Client: Which surface of the target does this binder cover?

Consultant: It covers a patch of helices and loops on a nucleotidyltransferase domain-containing protein from Cyanobacteriota, where a hydrophobic loop is bordered by charged residues.

Client: Here is the target sequence: MESSAPCPGHERETRSADRRPSRSSAPLEAIPGLPAEASRRLLKVLAAEPAVRQVWLYGSRAMGRQRHGSDIDLTLVGKELTGESLLRLMESIDDLLLPWSVDLSLHAQLDAEVRTHVERVGRRLVLPDR

And here is the starting design, a 75-residue minibinder: NELFELYLADREEFKEARKIIEDNGYLSDEFKQYSKDTMKEIRKNPGDEEIQYALYGEMLDRAEALVKEVEAAKQ

Predicted starting complex, target first:
């Protein structure tokens, strides 16, 4: 559990359920509901881009509500990521020809509502060594 | 998983065929659009691996047919 030291007793504390990720959110070794090899190939593509520091899964798979064909919703953390980085990664992922749609975004460019959703339900994925 | 292994094999063969097609000037806008539409159809059938892998095979067959045209034109 992240140490939340909100101002004691202040009502300015935001909605508690939305302020911190679950304390049981250990990083995931694989994307829920995918064959292990598919997860491995996808994560390897992401890890090959040096600017990617973290990859966060959100949406149905992060919440454990996925169906077999659910989309893969991912957002990328890294101060050096650019739109060009994102386009390169999208092309590399397309080249995998996976049967699932991958929704890829830059965390820094998310609007506030989506960012809050990722903070509430997101799960960090373990990236393979570069 | 046998179905995932077939997907991997088809992907490699498709990429090889596409390179031959492109290198010889046979990569048409129609084929590119067909490829995109086929991937959309694959993704519209979530969880139905049998249909998805049949569509991968169809896409590969189409690419191989074009490779045969390239080879015939060289003879």
């Amino acid at each position: 559990m992240e140490s939340s030291a909100p101002c004691p007793g202040h009502e300015r504390e935001t909605r508690s359920a939305d302020r911190r990720p679950s304390r049981s959110s250990a990083p995931l070794e694989a994307i829920p509901g995918l064959p292990a090899e598919a997860s491995r190939r996808l994560l390897k593509v992401l890890a090959a881009e040096p600017a990617v520091r973290q990859v966060w899964l959100y949406g149905s798979r992060a919440m454990g509500r996925q169906r077999h064909g659910s989309d893969i919703d991912l957002t990328l953390v890294g101060k050096e990521l650019t739109g060009e980085s994102l386009l390169r990664l999208m092309e590399s992922i397309d080249d995998l020809l996976l049967p699932w749609s991958v929704d890829l975004s830059l965390h820094a460019q998310l609007d506030a509502e989506v960012r809050t959703h990722v903070e509430r339900v997101g799960r960090r994925l373990v990236l393979p060594d570069r | 998983n046998e179905l995932f292994e077939l997907y991997l094999a088809d992907r490699e063969e498709f990429k090889e065929a596409r390179k031959i097609i492109e290198d010889n000037g046979y990569l048409s806008d129609e084929f590119k659009q067909y490829s995109k539409d086929t991937m959309k159809e694959i993704r519209k059938n979530p969880g139905d691996e049998e249909i998805q892998y049949a569509l991968y095979g169809e896409m590969l067959d189409r690419a191989e047919a074009l490779v045969k045209e390239v080879e015939a034109a060289k003879q």

Consultant: All the structures and binding effects we discuss are computed predictions, not experimental results. Each step is compared with the template, meaning the best design so far.

Client: What does M39W do?

Consultant: The binder's M39, in helix 2, rests against the target's L97. Predicted affinity falls with tryptophan, so methionine stays. The variant cannot be placed reliably on the target, perhaps because the ring is too bulky.

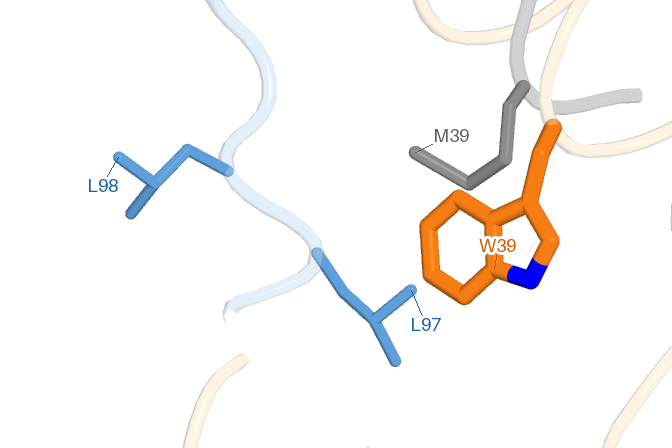
M39W beside target L97 and L98, with the old side chain gray, the new one orange and target residues blue. In every panel, a dashed line is a polar contact in that particular model; some don't hold up in repeat predictions, and the text doesn't count them.

Client: And F14W with R43M?

Consultant: F14, in helix 1, grazes target L97. R43, in helix 2, hydrogen-bonds to the target's L98 backbone and lies against P99 and W100. This is a poorer predicted binder and is set aside. With no dependable model of the complex, the cause is unclear.

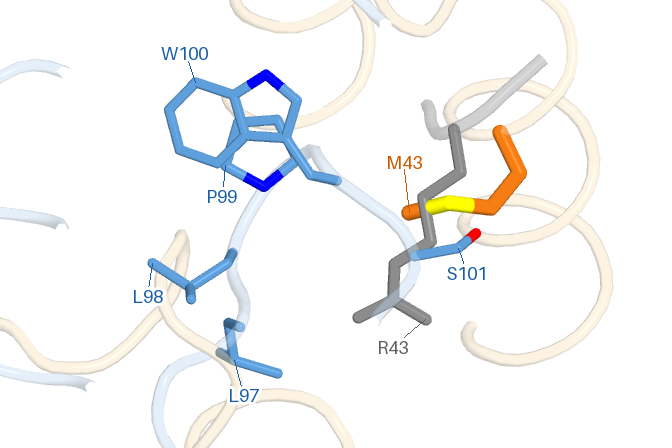
R43M near target L97 through S101, with the variant overlaid on the earlier design's pose.

Client: What about E12D?

Consultant: E12, in helix 1, has no lasting target contact. Predicted binding is improved, and D12 enters the template. The shorter acid forms a salt bridge with target R41, while binder R43 pairs with target D94 and binder E49 hydrogen-bonds to target H68. Any of these may contribute.

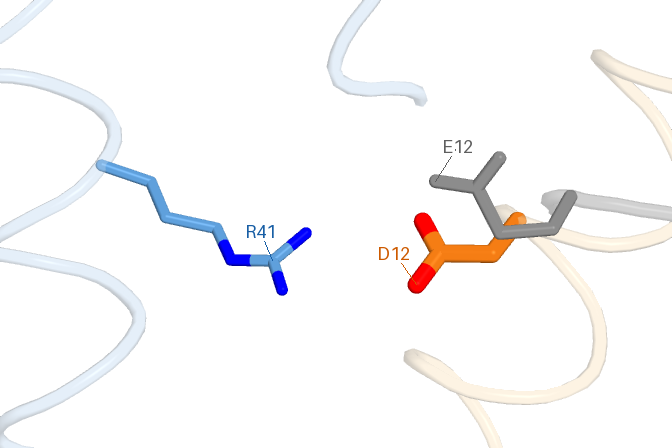
E12D beside target R41.

Client: How do L3F and P46G fare together?

Consultant: L3, in helix 1, makes no consistent contact, and the loop residue P46 sits against target G69. Predicted affinity rises sharply, so both are kept. F3 meets target P99 and G46 only skims G69, although the new links to D94 and H68 disappear. Added hydrophobic contact or a more flexible loop could be responsible.

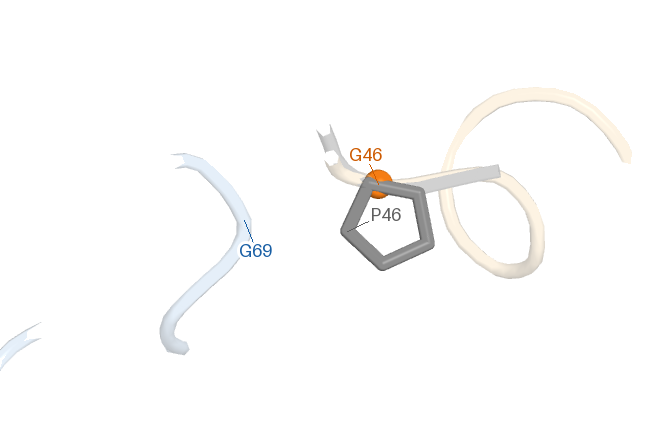
P46G beside target G69.

Client: What happens on going back with D12E?

Consultant: In this template, D12 only brushes target R41. Predicted binding is greatly reduced, so aspartate stays. Glutamate also just brushes R41. The hydrogen bond to the target's L97 backbone passes from binder Y56 to Y7, and binder R43 regains target D94. The longer acid may shift the binder's seating, but its own contacts don't explain the loss.

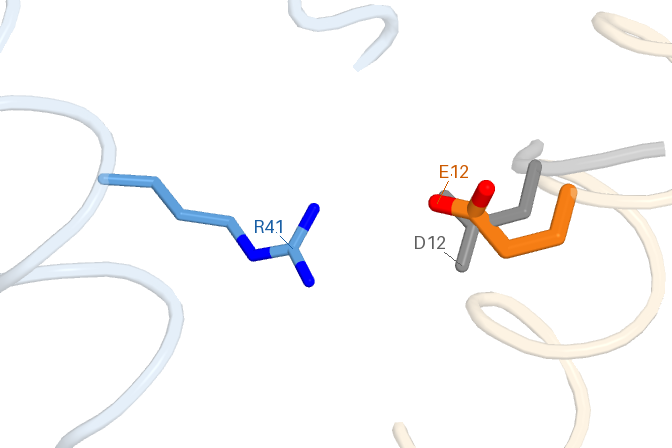
D12E beside target R41.

Client: And R11V with G47D?

Consultant: R11, in helix 1, hydrogen-bonds to the target's L96 backbone and touches L97, but lies near the like-charged R41. The binder's loop residue G47 grazes target H68 and G69. This is a better predicted binder and becomes the template. V11 keeps the L97 contact, D47 forms a salt bridge with target R67, and binder D12 pairs with R41 again. Less repulsion and new charge pairing may both help.

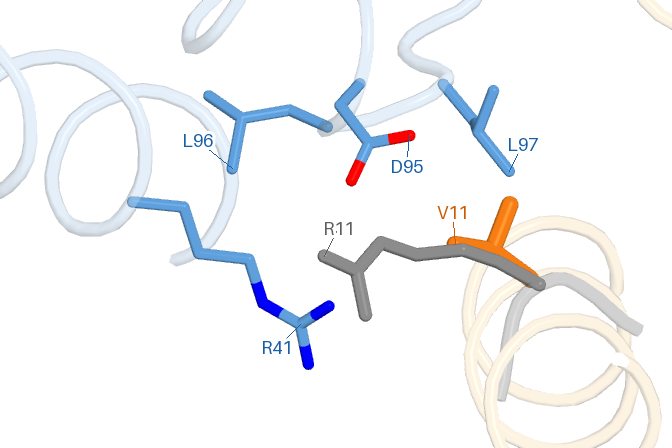
R11V among target R41, D95, L96 and L97.

Client: What does M39F do?

Consultant: M39 still lies against target L97. Predicted affinity falls steeply, and the replacement is dropped. Phenylalanine also reaches L97, but binder K15 loses contact with target L96. A rigid ring probably fits less well here than flexible methionine.

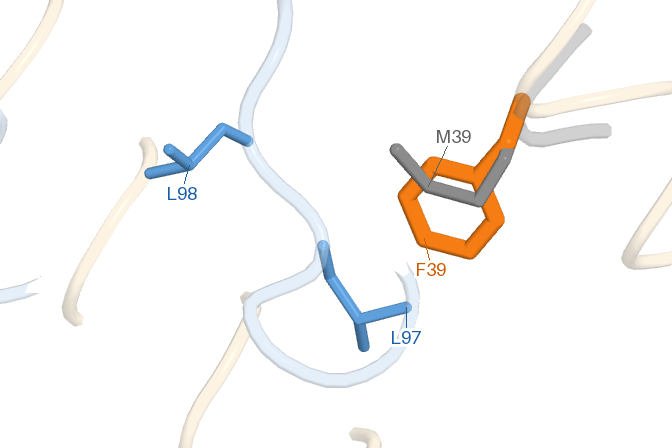
M39F beside target L97 and L98.

Client: And R43K?

Consultant: R43 now forms a salt bridge with target D94, hydrogen-bonds to the D94 and L98 backbones, and lies along P99 and W100. Predicted binding is essentially unchanged, and the template keeps arginine. Lysine retains only the P99 and W100 contacts, suggesting that a long, positive side chain can suffice without those specific bonds.

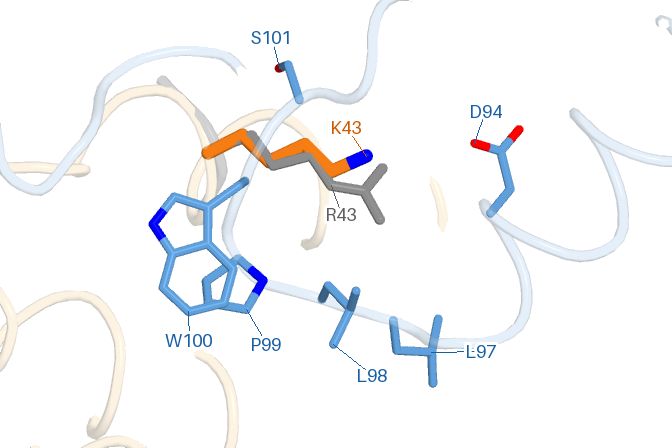
R43K near target D94 and L97 through S101.

Client: How about F4I with M39V?

Consultant: F4, in helix 1, nestles against target P35, A38, L98 and W100, while M39 meets L97. Predicted binding is reduced, so neither is kept. I4 touches target P35, H68 and W100, and V39 scarcely reaches L97 and L98. Either smaller side chain may leave the interface less well filled.

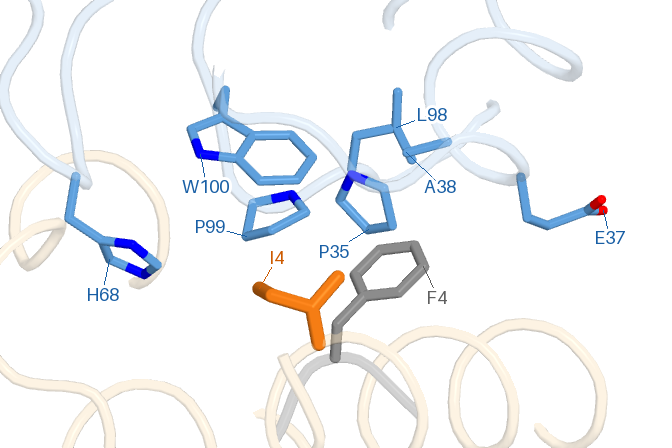
F4I with nearby target residues, including P35, A38, H68, L98 and W100.

Client: What about L8Y with Q52F?

Consultant: L8, in helix 1, leans on target E37 and R41, and Q52, in helix 3, grazes target P99. The pair makes a much poorer predicted binder and is discarded. Y8 adds packing and a backbone hydrogen bond at target A38, while F52 finds no stable partner. Binder F4, K15 and E49 lose contacts with target A38, L96 and H68, respectively, so the added bulk may unsettle the wider interface.

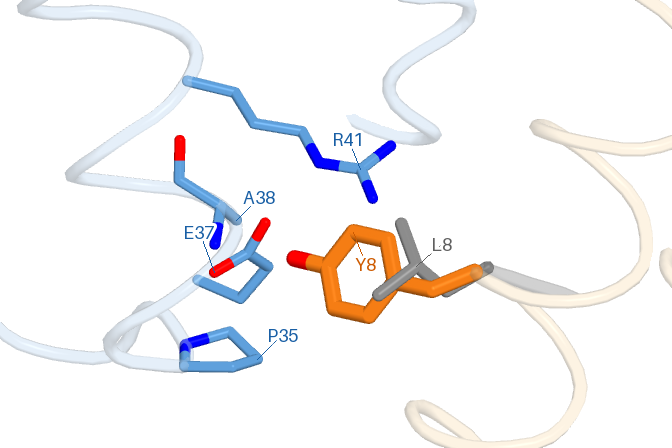
L8Y among target P35, E37, A38 and R41.

Client: And Y56M?

Consultant: Y56, in helix 3, hydrogen-bonds to the target's L97 backbone and touches P99. Predicted affinity rises, and M56 joins the template. Methionine hardly contacts L97, so direct contacts don't explain the gain. It may give the target loop more room.

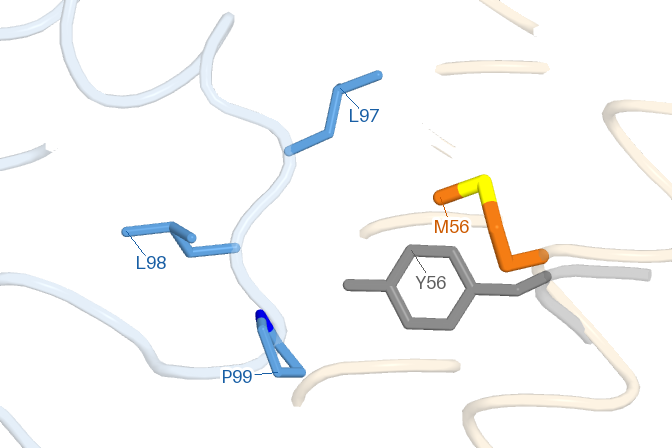
Y56M beside target L97, L98 and P99.

Client: What does Y7Q do?

Consultant: Y7, in helix 1, also hydrogen-bonds to the target's L97 backbone and rests on P99. Predicted binding is reduced, so tyrosine stays. Glutamine still meets P99, but lacks the hydrogen bond and the broad ring, either of which could matter.

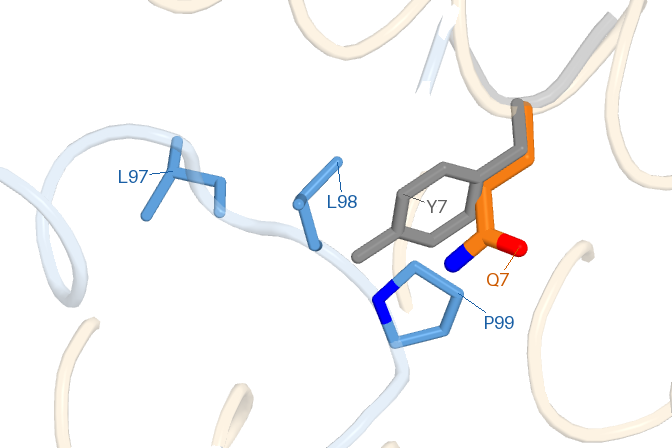
Y7Q beside target L97, L98 and P99.

Client: And Y7R with E49Q?

Consultant: Y7 has those same contacts, and E49, in helix 3, touches and hydrogen-bonds to target H68. Predicted affinity falls, leaving the template as it is. Q49 preserves both H68 interactions, whereas R7 has no steady partner and binder F4 loses target A38 and P99. Position 7 is the likelier cause, though this step doesn't isolate it.

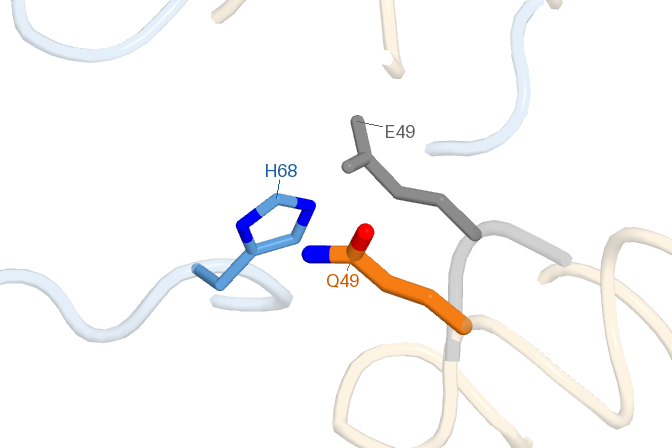
E49Q beside target H68.

Client: How does D12Q fare?

Consultant: D12 currently forms a salt bridge with target R41. Predicted affinity holds about level, and aspartate is retained. Glutamine makes no lasting contact, so the bridge seems dispensable here. Since glutamine is as long as glutamate, length alone is unlikely to explain the earlier D12E result.

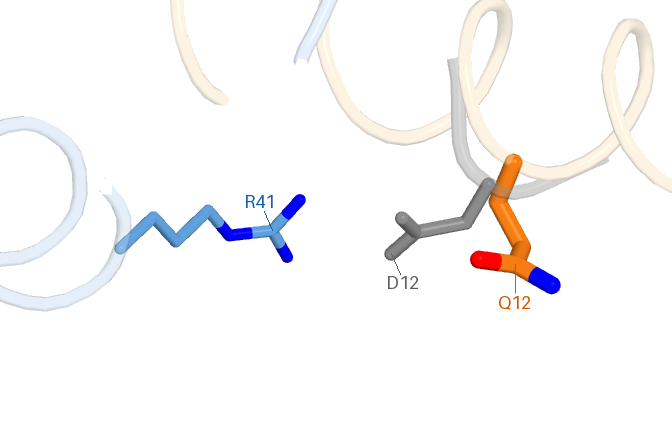
D12Q beside target R41.

Client: What about Y7V?

Consultant: Y7 engages the target's L97 backbone and P99. Valine gives a poorer predicted binder and is not adopted. It loses both contacts, presumably because it is short and has no hydroxyl.

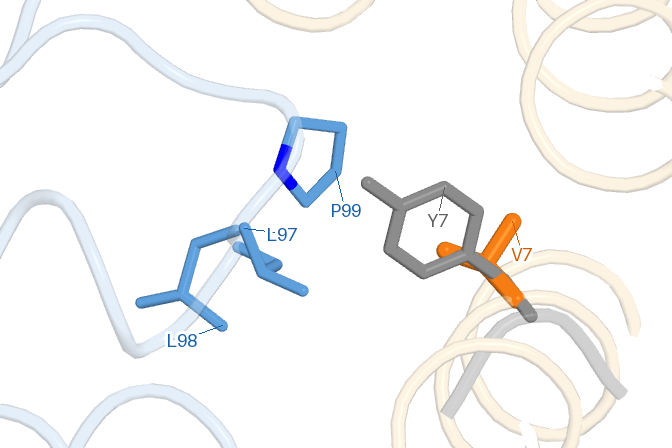
Y7V beside target L97, L98 and P99.

Client: And N1S?

Consultant: N1, at the binder's tip, has no regular target contact. Predicted binding stays much the same, and asparagine remains. Serine makes no contact either, probably being too far away to matter.

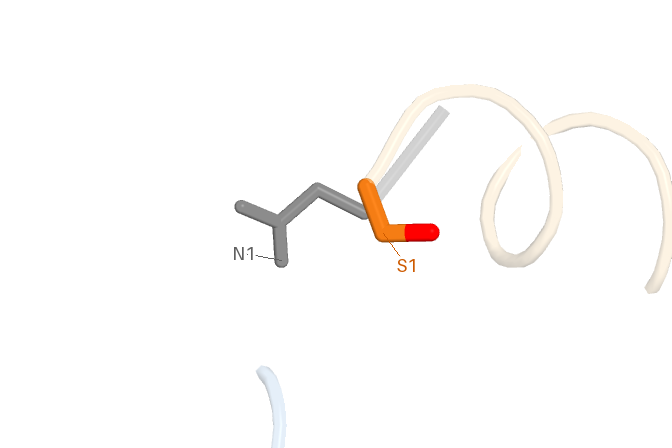
N1S, with no target residue close enough to draw.

Client: What happens with M39F and G46H together?

Consultant: M39 rests on target L97, and G46 skims target H68 and G69. Predicted binding is reduced, so both are left out. F39 meets L97 and H46 settles against G69, but binder Q52 loses a hydrogen bond to the target's P99 backbone. Given its earlier result alone, M39F is a plausible cause.

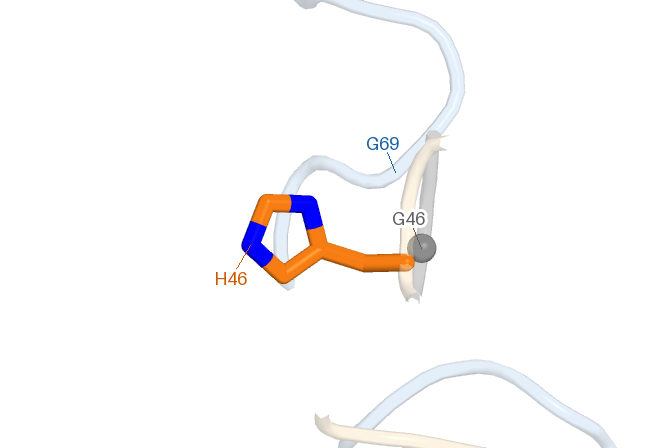
G46H beside target G69.

Client: And R43M by itself?

Consultant: R43 pairs with target D94, bonds to the L98 backbone and lies along P99 and W100. Predicted affinity falls markedly, so arginine stays. Methionine touches target H68, P99 and W100 but makes neither polar link. Binder D47 also loses target R67, and binder K15 loses target L96. Since lysine is tolerated, the missing positive charge probably matters most.

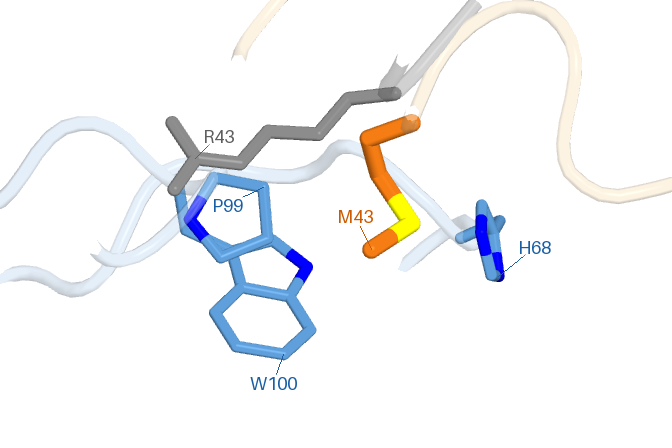
R43M near target H68, P99 and W100, with the old binder overlaid on the new pose.

Client: What about K15M with R43V?

Consultant: K15, in helix 1, hydrogen-bonds to the target's D95 backbone and touches L96 and L97. R43 has the contacts just described. This is a far poorer predicted binder, and neither replacement is kept. M15 touches target D95 and L97, and V43 touches P99 and W100, but their polar bonds are gone. That fits a need for charge at 43, although K15M may contribute.

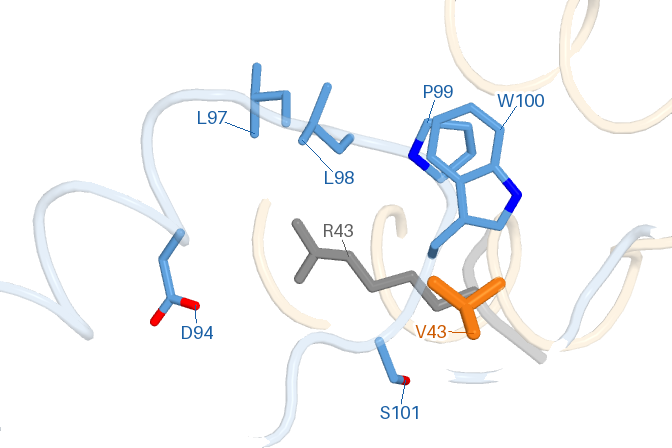
R43V near target D94 and L97 through S101.

Client: Which design is best overall?

Consultant: The one carrying L3F, R11V, E12D, P46G, G47D and Y56M. It is a far better predicted binder than the start, with a confidently modelled interface. Its sequence is: NEFFELYLADVDEFKEARKIIEDNGYLSDEFKQYSKDTMKEIRKNGDDEEIQYALMGEMLDRAEALVKEVEAAKQ

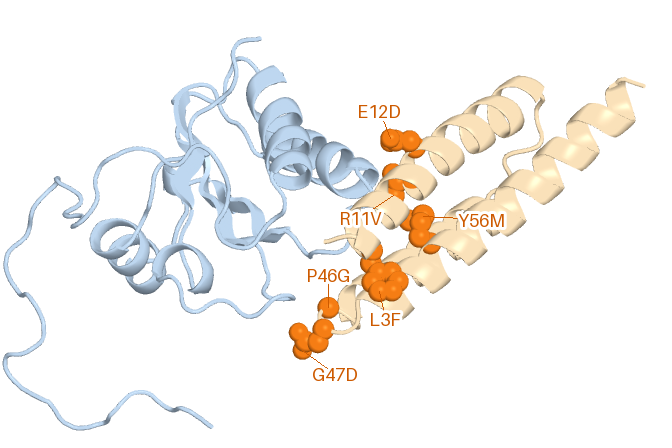
The whole final complex, with the target pale blue, the binder pale orange and side chains that differ from the start as orange spheres.

Client: So what does this target want from a binder?

Consultant: The predictions favor a close hydrophobic fit around the target's L97 to W100 loop. Binder V11, F14, K15 and a flexible M39 surround L97, while binder I42 meets P99 and the aromatic F4 spans target P35, A38, P99 and W100. Tyrosine at binder position 7 supplies both a ring and a backbone hydrogen bond, whereas methionine is preferred to tyrosine at 56.

Around that core, they favor a long, positive side chain at 43, either arginine or lysine. Binder D47, R18 and D12 complement target R67, D95 and R41, respectively, though glutamine also serves at 12. F3 with G46, and V11 with D47, are supported only as pairs.

The predictions argue against aromatic rings at 39, glutamate at 12, uncharged residues at 43 and giving up Y7, as well as the combinations L8Y with Q52F and F4I with M39V.